# An antibody Fv against a Comamonadaceae acylphosphatase

An isoleucine stood out from a helix of this Comamonadaceae acylphosphatase, a hydrophobic knob among largely polar neighbours. The antibody Fv variants below were ranked against the surface around it. Every structure and binding outcome described here was predicted by computer, not measured.

Target sequence: MDQRDETALQTRLVRVRGRVQGVGYRYACVQQARALGITGWVRNRADDSVEAMLQGNPIQLASMCQWMEHDVPAARVERIDVDEVRPPPPRLDRFEQRPSE

Starting design: VH: EVQLVQSGAEVKKPGASVKVSCKASGYIFKAFWIHWVRQAPGQGLEWIGGILPVTGTTKYRQKFQGRVTMTADTSTSTVYMELSSLRSEDTAVYYCARPHLDVKSWRFTNAFAVWGQGTLVTVSS VL: DVQVTQSPSSLSASVGDRVTITCRSSQSLLSLSGYDFLSWYLHKPGKAPQLLIYEASSRASGVPDRFSGSGSGTDFTLTISSLQPEDFATYYCMQYYKVPFTFGQGTKVEIK

In silico complex, binder last:
């Protein structure tokens, strides 16, 4: 089972650090994820990071992660940590902001 | 089978505009940036800009800001680059190109793995 | 903007020769994740450029083993271990560490 299926659903947990809070990052993530067909959530963390759970196929997720690292307006990303979540949680039906923690 | 097929050669006068198309096939079009690169006669390669079709987000090299417009039509898997106020130094072969996606890691890199065949644009009086 | 400069601008070589082309960047291209954002291309007249090397040292699919990339930070090298007839072309490095992406001026490899 080493074949990577471009249509298989995956779940990634992403933590982004840098100048990423107070710059419209979460709103931009919601718009981008919805356009790509990604479900999940994004939230601020108390340590000034942004955390997201992303659900989609590996191509959707690759596009989203690259965008989150490099292409969010007004943000300066210094570090992104991406982990695959196994076992994957049930797929949510939308992508939304969640309360800060 | 990933392909980028561009529109044919164009001859334009100074001050006119040109719109070059790049039709993609064999991959999930909306998720990949498409970049544009040109080469004027006797010159090297020059990056112009790029577009992400899913949102229409663009990035342009500053010298082209205000003269270049990139658009995407996801229903036809086609990207367009329009360059206005043409000058003789805009004579070049224009290429569209797509970034590499590493399938082992599912990570994009902005190295250009797939190229269109090129479109010669000639600007002459 | 990040500038990249190639050396030499041209060279003459024979089939079987080892060829070395350098690319120097005006700032480091090494990301915090450990990747050098530099690529190498081969370009022949009338054809589209062809990706040879990405991330300084990774060979693109279908590229022969005689092509290798090395270096990190600001100094990068493309090596062709044994030049073949199809390798006479112009070679470009490109940085993609930050927008605008920029190419070197090119190195023309000509038959001696």
């Amino acid at each position: 089972m080493d074949q990577r299926d471009e249509t298989a659903l995956q779940t990634r947990l992403v933590r982004v650090r840098g100048r990423v809070q107070g710059v419209g990052y979460r709103y931009a993530c919601v718009q981008q994820a919805r356009a790509l067909g990604i479900t999940g959530w994004v939230r601020n963390r108390a340590d000034d990071s942004v955390e997201a759970m992303l659900q989609g196929n590996p191509i959707q997720l690759a596009s989203m992660c690259q965008w989150m690292e490099h292409d969010v307006p007004a943000a300066r990303v210094e570090r992104i940590d991406v982990d695959e979540v196994r076992p994957p949680p049930p797929r949510l039906d939308r992508f939304e902001q969640r309360p800060s923690e | 089978e990933v392909q980028l097929v561009q529109s044919g050669a164009e001859v334009k006068k100074p001050g006119a505009s040109v719109k070059v198309s790049c039709k993609a096939s064999g991959y999930i079009f909306k998720a990949f940036w498409i970049h544009w690169v040109r080469q004027a006669p006797g010159q090297g390669l020059e990056w112009i800009g790029g577009i992400l079709p899913v949102t229409g987000t663009t990035k342009y090299r500053q010298k082209f800001q205000g003269r270049v417009t990139m658009t995407a039509d996801t229903s036809t898997s086609t990207v367009y680059m329009e360059l206005s106020s043409l000058r003789s130094e805009d004579t070049a072969v224009y290429y569209c190109a797509r970034p590499h996606l590493d399938v082992k890691s599912w990570r994009f890199t902005n190295a250009f793995a797939v190229w269109g065949q090129g479109t010669l644009v000639t600007v002459s009086s | 903007d990040v500038q990249v400069t190639q050396s030499p601008s041209s060279l003459s070589a024979s089939v079987g020769d080892r060829v070395t082309i350098t690319c120097r960047s005006s700032q480091s291209l090494l990301s915090l994740s450990g990747y050098d954002f530099l690529s190498w291309y081969l370009h022949k007249p009338g054809k589209a450029p062809q990706l040879l090397i990405y991330e300084a040292s990774s060979r693109a699919s279908g590229v022969p083993d005689r092509f290798s990339g090395s270096g990190s930070g600001t100094d990068f090298t493309l090596t062709i271990s044994s030049l073949q007839p199809e390798d006479f072309a112009t070679y470009y490095c490109m940085q993609y560490y930050k927008v605008p992406f920029t190419f070197g001026q090119g190195t023309k490899v000509e038959i001696k």

The prefixes H: and L: mark the binder's heavy and light chains, and residues without a prefix belong to the target. Numbering runs sequentially along each chain, not by an antibody scheme. Each design was made from, and compared with, the best one so far, called the template.

At the start, that isoleucine, Ile59, lay against H:Ile28 and H:Trp106, and the tryptophan also covered Arg4, Glu6 and Pro58. Further along the helix, H:Phe108 rested on Ala62, Ser63 and Gln66, H:Ala31 made a backbone hydrogen bond with Ser63, and H:Asn110 hydrogen-bonded to Gln66. Asp71 met H:Trp33 and formed a salt bridge with H:Lys59. Elsewhere, H:Val54 sat against Ala35 and Leu36, and L:Leu32 against Glu78.

## The heavy-chain loops over the helices

Design 1 had phenylalanine in place of H:Val54 and aspartate in place of H:Val103, and was far less likely to bind, by the model. H:Val54, in CDR-H2, had fitted against Ala35 and Leu36, while H:Val103, in CDR-H3, had only grazed Arg4. The variant had no reliable pose. The ring may have been too large for that patch, though either mutation could have been responsible.

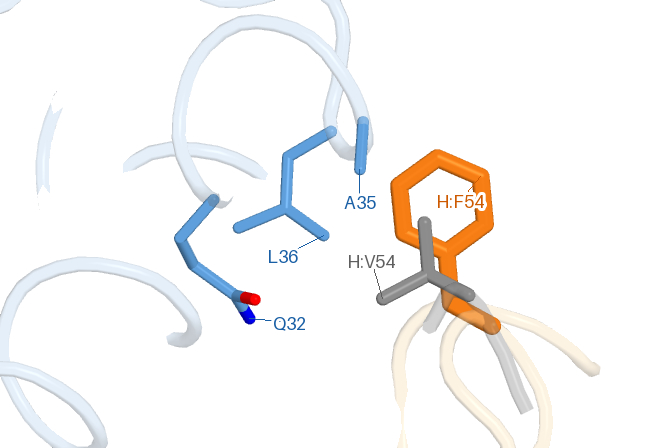
Phenylalanine (orange) in place of H:Val54 (gray), with target residues Gln32, Ala35 and Leu36 in blue. In every panel, a dashed line is a polar contact in that particular model; a bond that most other predictions lack is treated as absent in the text.

Design 2 put glutamate in place of H:Lys30 and aspartate in place of H:Lys104. The modelled interface deteriorated sharply. H:Lys30, in CDR-H1, had brushed Ala35 and Leu36, and H:Lys104 had no steady partner, so contacts did not explain why the pose became uncertain. Reversing both charges may have been unfavourable near a site rich in acidic residues.

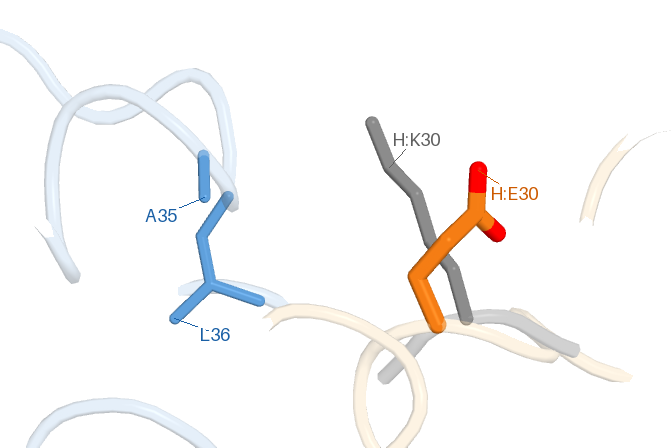
Glutamate in place of H:Lys30, overlaid on the template's pose near Ala35 and Leu36.

With lysine in place of H:Leu101 and tyrosine in place of H:Phe108, design 3 was less likely to bind, by the model. These CDR-H3 residues had faced the same helix, the leucine skimming Ile59 and Ala62 and the phenylalanine covering Ala62, Ser63 and Gln66. Both mutations added polar groups that might be costly to bury, but no dependable pose was available to check this.

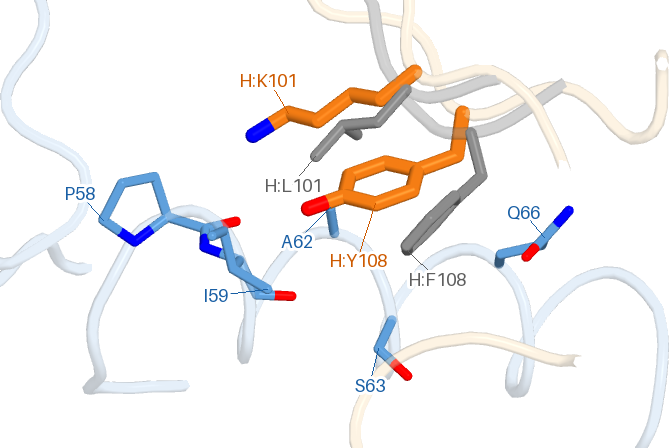
Tyrosine in place of H:Phe108 and lysine in place of H:Leu101, overlaid on the template's pose beside Ile59, Ala62, Ser63 and Gln66.

Design 4 combined leucine in place of H:Ile28 with glutamate in place of H:Asn110, and the modelled interface deteriorated greatly. The old residues had packed against Ile59 and hydrogen-bonded to Gln66, respectively; the new ones could not be placed with confidence. Altered branching, or exchanging a neutral amide for a charged group, could have been the cause.

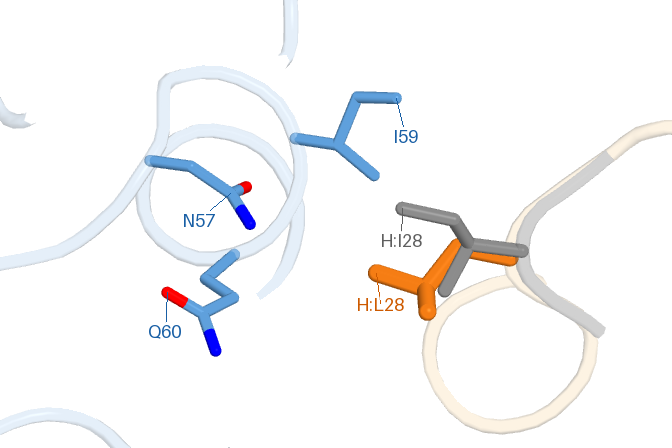
Leucine in place of H:Ile28, overlaid on the template's pose by Asn57, Ile59 and Gln60.

Design 5 carried valine in place of H:Lys30 and phenylalanine in place of H:Trp106. By the model, it was much less likely to bind, and its pose was unresolved. The lysine had hardly touched the target, whereas the tryptophan had spanned Arg4, Glu6, Pro58 and Ile59, making the smaller ring the likelier, though unproven, cause.

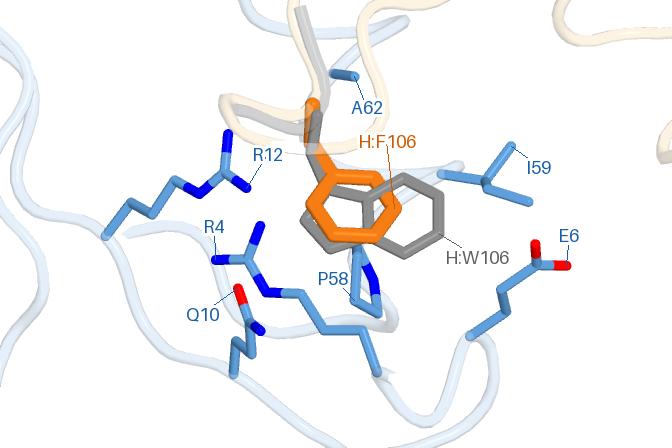
Phenylalanine in place of H:Trp106, with Arg4, Glu6, Pro58 and Ile59.

In design 6, asparagine stood in place of H:Lys30 and glycine in place of H:Leu101. The modelled interface deteriorated severely, leaving no trustworthy pose. The lysine's faint contact with Ala35 and Leu36, and the leucine's with Ile59 and Ala62, explained little. Glycine may have made CDR-H3 too flexible.

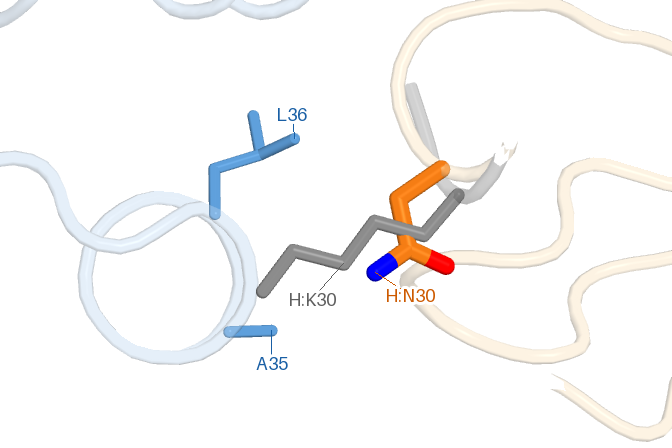
Asparagine in place of H:Lys30, overlaid on the template's pose near Ala35 and Leu36.

Design 7 had only tyrosine in place of H:Phe108, and was far less likely to bind, by the model. One added hydroxyl was enough to unsettle the pose, suggesting that the surface of Ala62, Ser63 and Gln66 offered it no room or no suitable partner. Why design 3 suffered less with the same mutation was unclear.

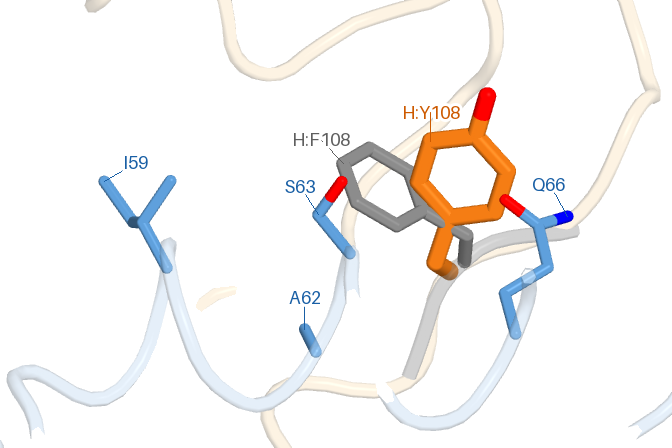
Tyrosine in place of H:Phe108, overlaid on the template's pose beside Ala62, Ser63 and Gln66.

With arginine in place of H:Ala31 in design 8, the modelled interface deteriorated steeply. The backbone hydrogen bond to Ser63 had held this CDR-H1 alanine close to the helix. A long, charged side chain probably did not fit there, and no convincing pose emerged.

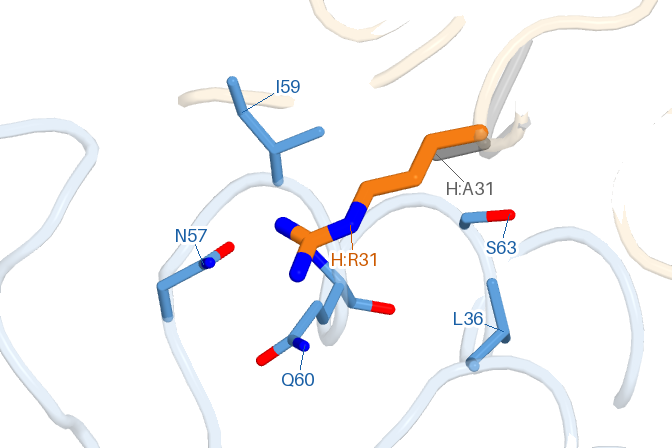
Arginine in place of H:Ala31, overlaid on the template's pose among Leu36, Ile59, Gln60 and Ser63.

## Around Ala35, Ile59 and Asp71

Design 9 put methionine in place of H:Thr55 and was far more likely to bind, by the model. The CDR-H2 threonine had scarcely reached Gln32 and Ala35, whereas methionine packed against Ala35. Its longer, flexible, nonpolar chain probably closed a gap. H:Lys30 also settled against Leu36, while L:Leu32 lost its contact with Glu78. This design became the template.

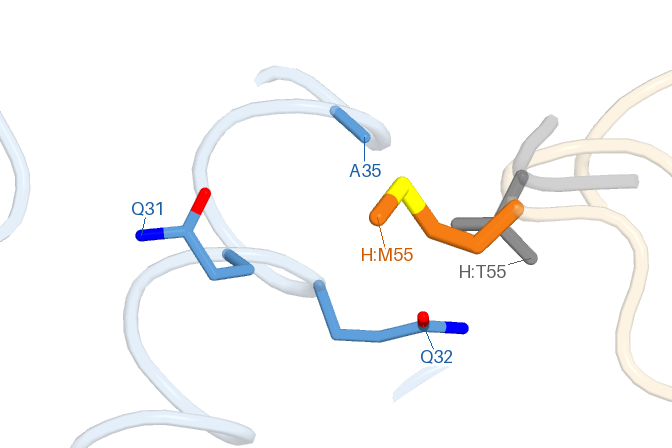
Methionine in place of H:Thr55, with Gln31, Gln32 and Ala35.

Design 10 had glutamine in place of H:Ile28 and leucine in place of L:Phe37. The modelled interface improved, and both mutations were carried forward. Glutamine lay against Ile59 as isoleucine had, and neither residue at the CDR-L1 position held a steady target contact. These contacts did not explain the gain or show which mutation supplied it.

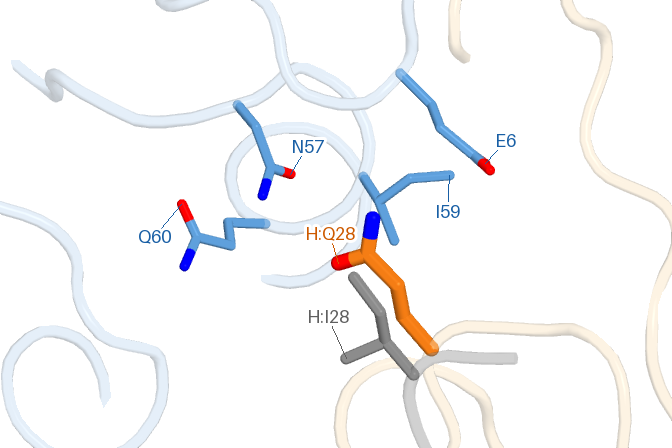
Glutamine in place of H:Ile28, with Glu6, Asn57, Ile59 and Gln60.

With isoleucine in place of H:Thr57 and leucine in place of H:Trp106, design 11 was much less likely to bind, by the model. The CDR-H2 threonine had merely brushed Trp67. As in design 5, removing the broad indole over Pro58 and Ile59 coincided with an uncertain pose, although again a second mutation was present.

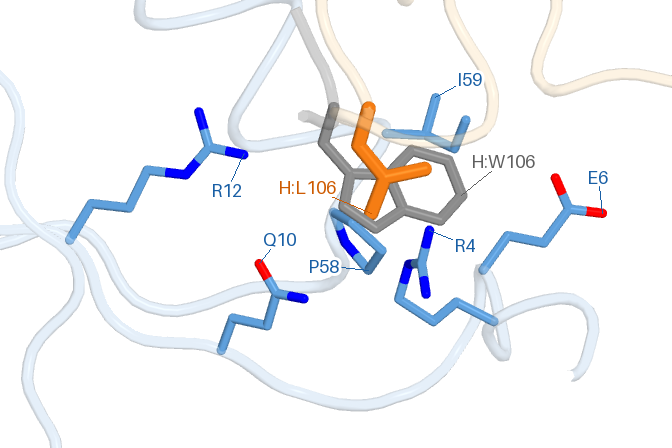
Leucine in place of H:Trp106, overlaid on the template's pose near Arg4, Glu6, Pro58 and Ile59.

Design 12 paired valine in place of H:Trp33 with aspartate in place of H:Val103, and the modelled interface deteriorated greatly. In this template the CDR-H1 tryptophan lightly touched Gln66 and Asp71; valine kept no steady contact. Aspartate only grazed Arg4, forming no salt bridge. The tryptophan may have supported neighbouring loops, but H:Asp103, shared with design 1, was also suspect.

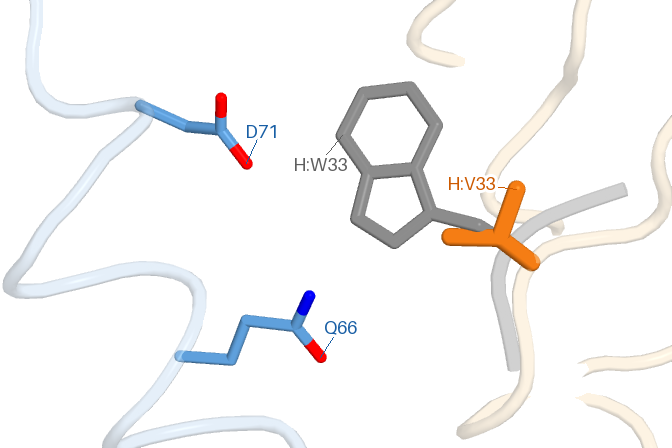
Valine in place of H:Trp33, with Gln66 and Asp71.

Tryptophan in place of H:Phe32 made design 13 far less likely to bind, by the model. The CDR-H1 phenylalanine had rested on Ile59, and the variant could not be positioned reliably. The larger ring system probably crowded an already snug contact.

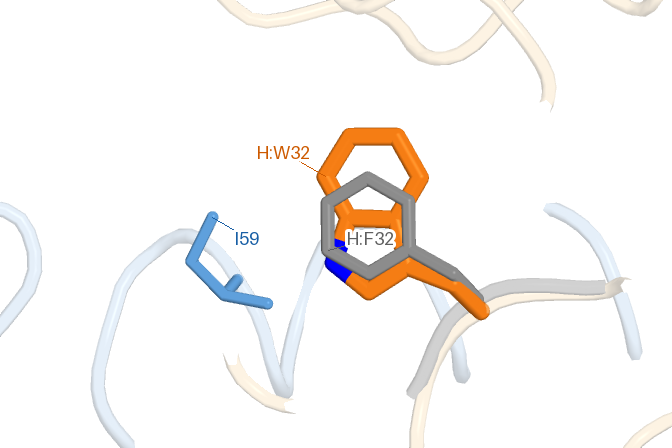
Tryptophan in place of H:Phe32, overlaid on the template's pose beside Ile59.

Design 14 had tyrosine in place of H:Met55. The modelled interface deteriorated sharply, with no dependable pose. In the template, methionine lay along Gln31, Gln32 and Ala35. Since short threonine and bulky tyrosine both fared worse, the position seemed to need reach combined with a slim, flexible shape.

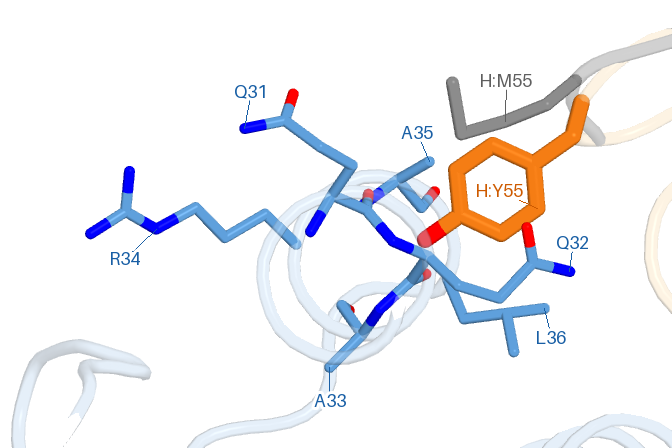
Tyrosine in place of H:Met55, overlaid on the template's pose along Gln31, Gln32 and Ala35.

## The Ala62 patch and the light-chain edge

With isoleucine in place of H:Phe108 in design 15, the modelled interface improved. Isoleucine covered Ala62, Ser63 and Gln66 just as the ring had. Meanwhile H:Trp33 gained a hydrogen bond to Asp71, and L:Leu32 returned to Glu78. A smaller hydrophobic residue may have let the Fv seat more closely. The mutation joined the template.

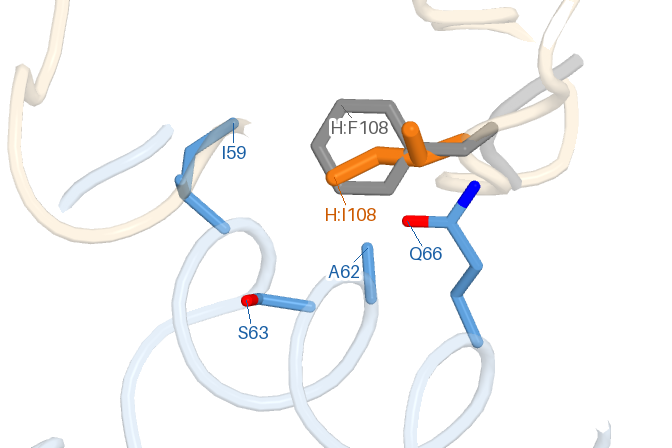
Isoleucine in place of H:Phe108, with Ile59, Ala62, Ser63 and Gln66.

Design 16 carried isoleucine in place of L:Leu29 and valine in place of L:Leu32, both in CDR-L1. It was more likely to bind, by the model, and became the template. Where L:Leu32 had met Glu78, valine nestled against Glu69, Val77, Glu78 and Arg79. L:Ser33 gained a hydrogen bond to Glu69, although Gln66 lost its contacts with H:Ile108 and H:Asn110. The compact valine plausibly let the loop approach, but L:Ile29, which like its predecessor had no steady target contact, may have helped shape it.

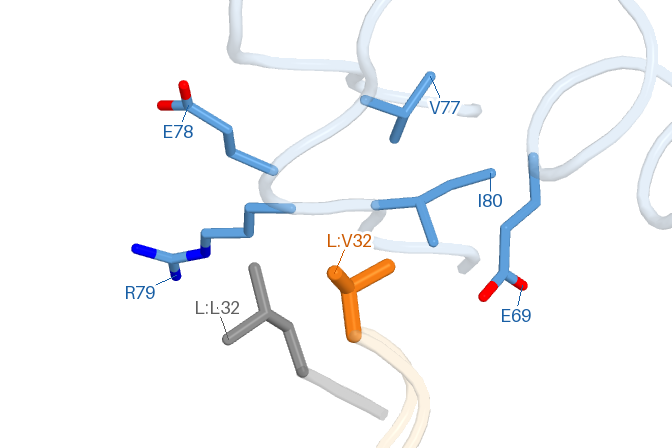
Valine in place of L:Leu32, with Glu69, Val77, Glu78 and Arg79.

Proline in place of L:Leu37 left design 17 about as likely to bind as the template, by the model. A faint contact with His70 disappeared, H:Ile108 and H:Asn110 regained Gln66, and L:Ser33 made a backbone hydrogen bond with Glu69. These shifts brought no net advantage, and the proline was not kept.

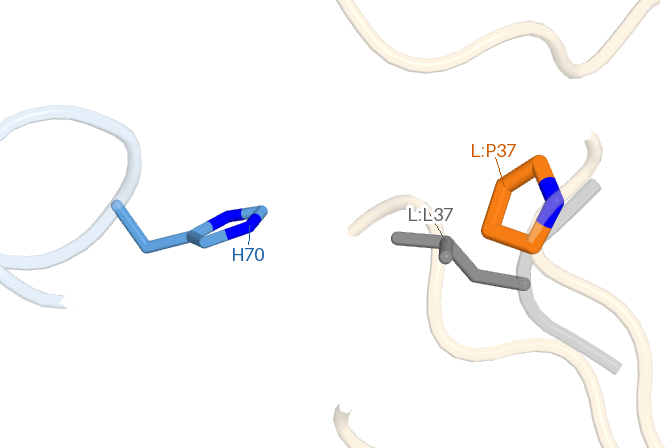
Proline in place of L:Leu37, with His70.

Design 18 had tryptophan in place of H:Val54 and asparagine in place of H:Ile108. The modelled interface deteriorated severely, and the pose became unreliable. Valine had fitted against Ala35 and Leu36, and isoleucine against Ala62 and Ser63. Excess bulk at the first patch, polarity at the second, or both could have accounted for the loss.

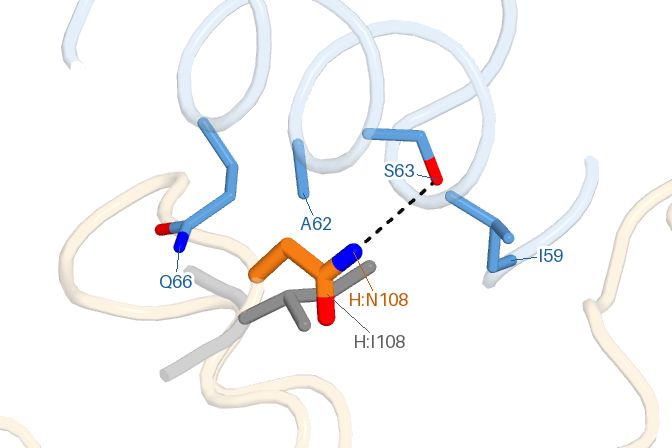
Asparagine in place of H:Ile108, with Ile59, Ala62, Ser63 and Gln66.

## The whole interface

Design 16 was the best overall, far more likely to bind than the starting design, by the model. It differed from the start by H:Gln28, H:Met55, H:Ile108, L:Ile29, L:Val32 and L:Leu37.

Final design: VH: EVQLVQSGAEVKKPGASVKVSCKASGYQFKAFWIHWVRQAPGQGLEWIGGILPVMGTTKYRQKFQGRVTMTADTSTSTVYMELSSLRSEDTAVYYCARPHLDVKSWRITNAFAVWGQGTLVTVSS VL: DVQVTQSPSSLSASVGDRVTITCRSSQSILSVSGYDLLSWYLHKPGKAPQLLIYEASSRASGVPDRFSGSGSGTDFTLTISSLQPEDFATYYCMQYYKVPFTFGQGTKVEIK

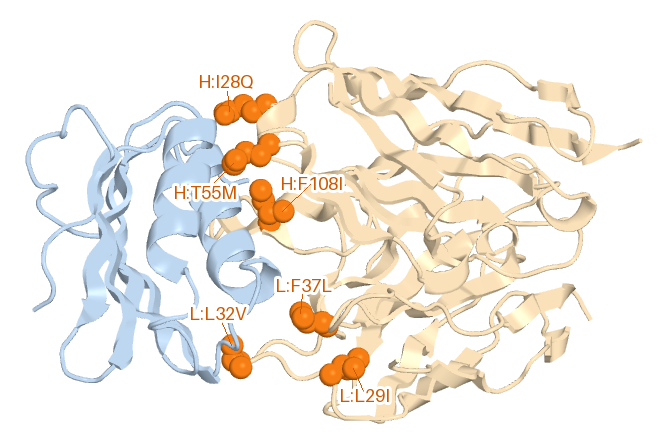
The final complex, with the target pale blue, the binder pale orange and side chains that differ from the start as orange spheres.

The predictions favoured a binder that surrounded Ile59. In the confidently modelled final complex, H:Gln28, H:Phe32, H:Leu101 and H:Trp106 did so. The glutamine also hydrogen-bonded to Asn57, while the broad tryptophan extended over Arg4, Asp5, Glu6 and Pro58 and made a backbone hydrogen bond with Arg12.

On the helical alanines, they favoured aliphatic side chains of matching size: valine at H:54 against Ala35 and Leu36, flexible methionine at H:55 along Gln31, Gln32 and Ala35, and isoleucine at H:108 against Ala62 and Ser63. The methionine and isoleucine had the clearest support, each having been tested alone. Small residues suited H:31 beside Ser63 and L:32 beside Val77 and Glu78. Polar partners met the target's acids, H:Trp33 and H:Lys59 at Asp71 and L:Ser33 at Glu69, whereas contact with Gln66 appeared dispensable.

The predictions most directly disfavoured arginine at H:31, tryptophan at H:32 and tyrosine at H:55 or H:108. Less certainly, because the mutations came in pairs, they argued against aromatic residues at H:54, smaller replacements for H:Trp106 or H:Trp33, and new acidic side chains in the heavy-chain loops.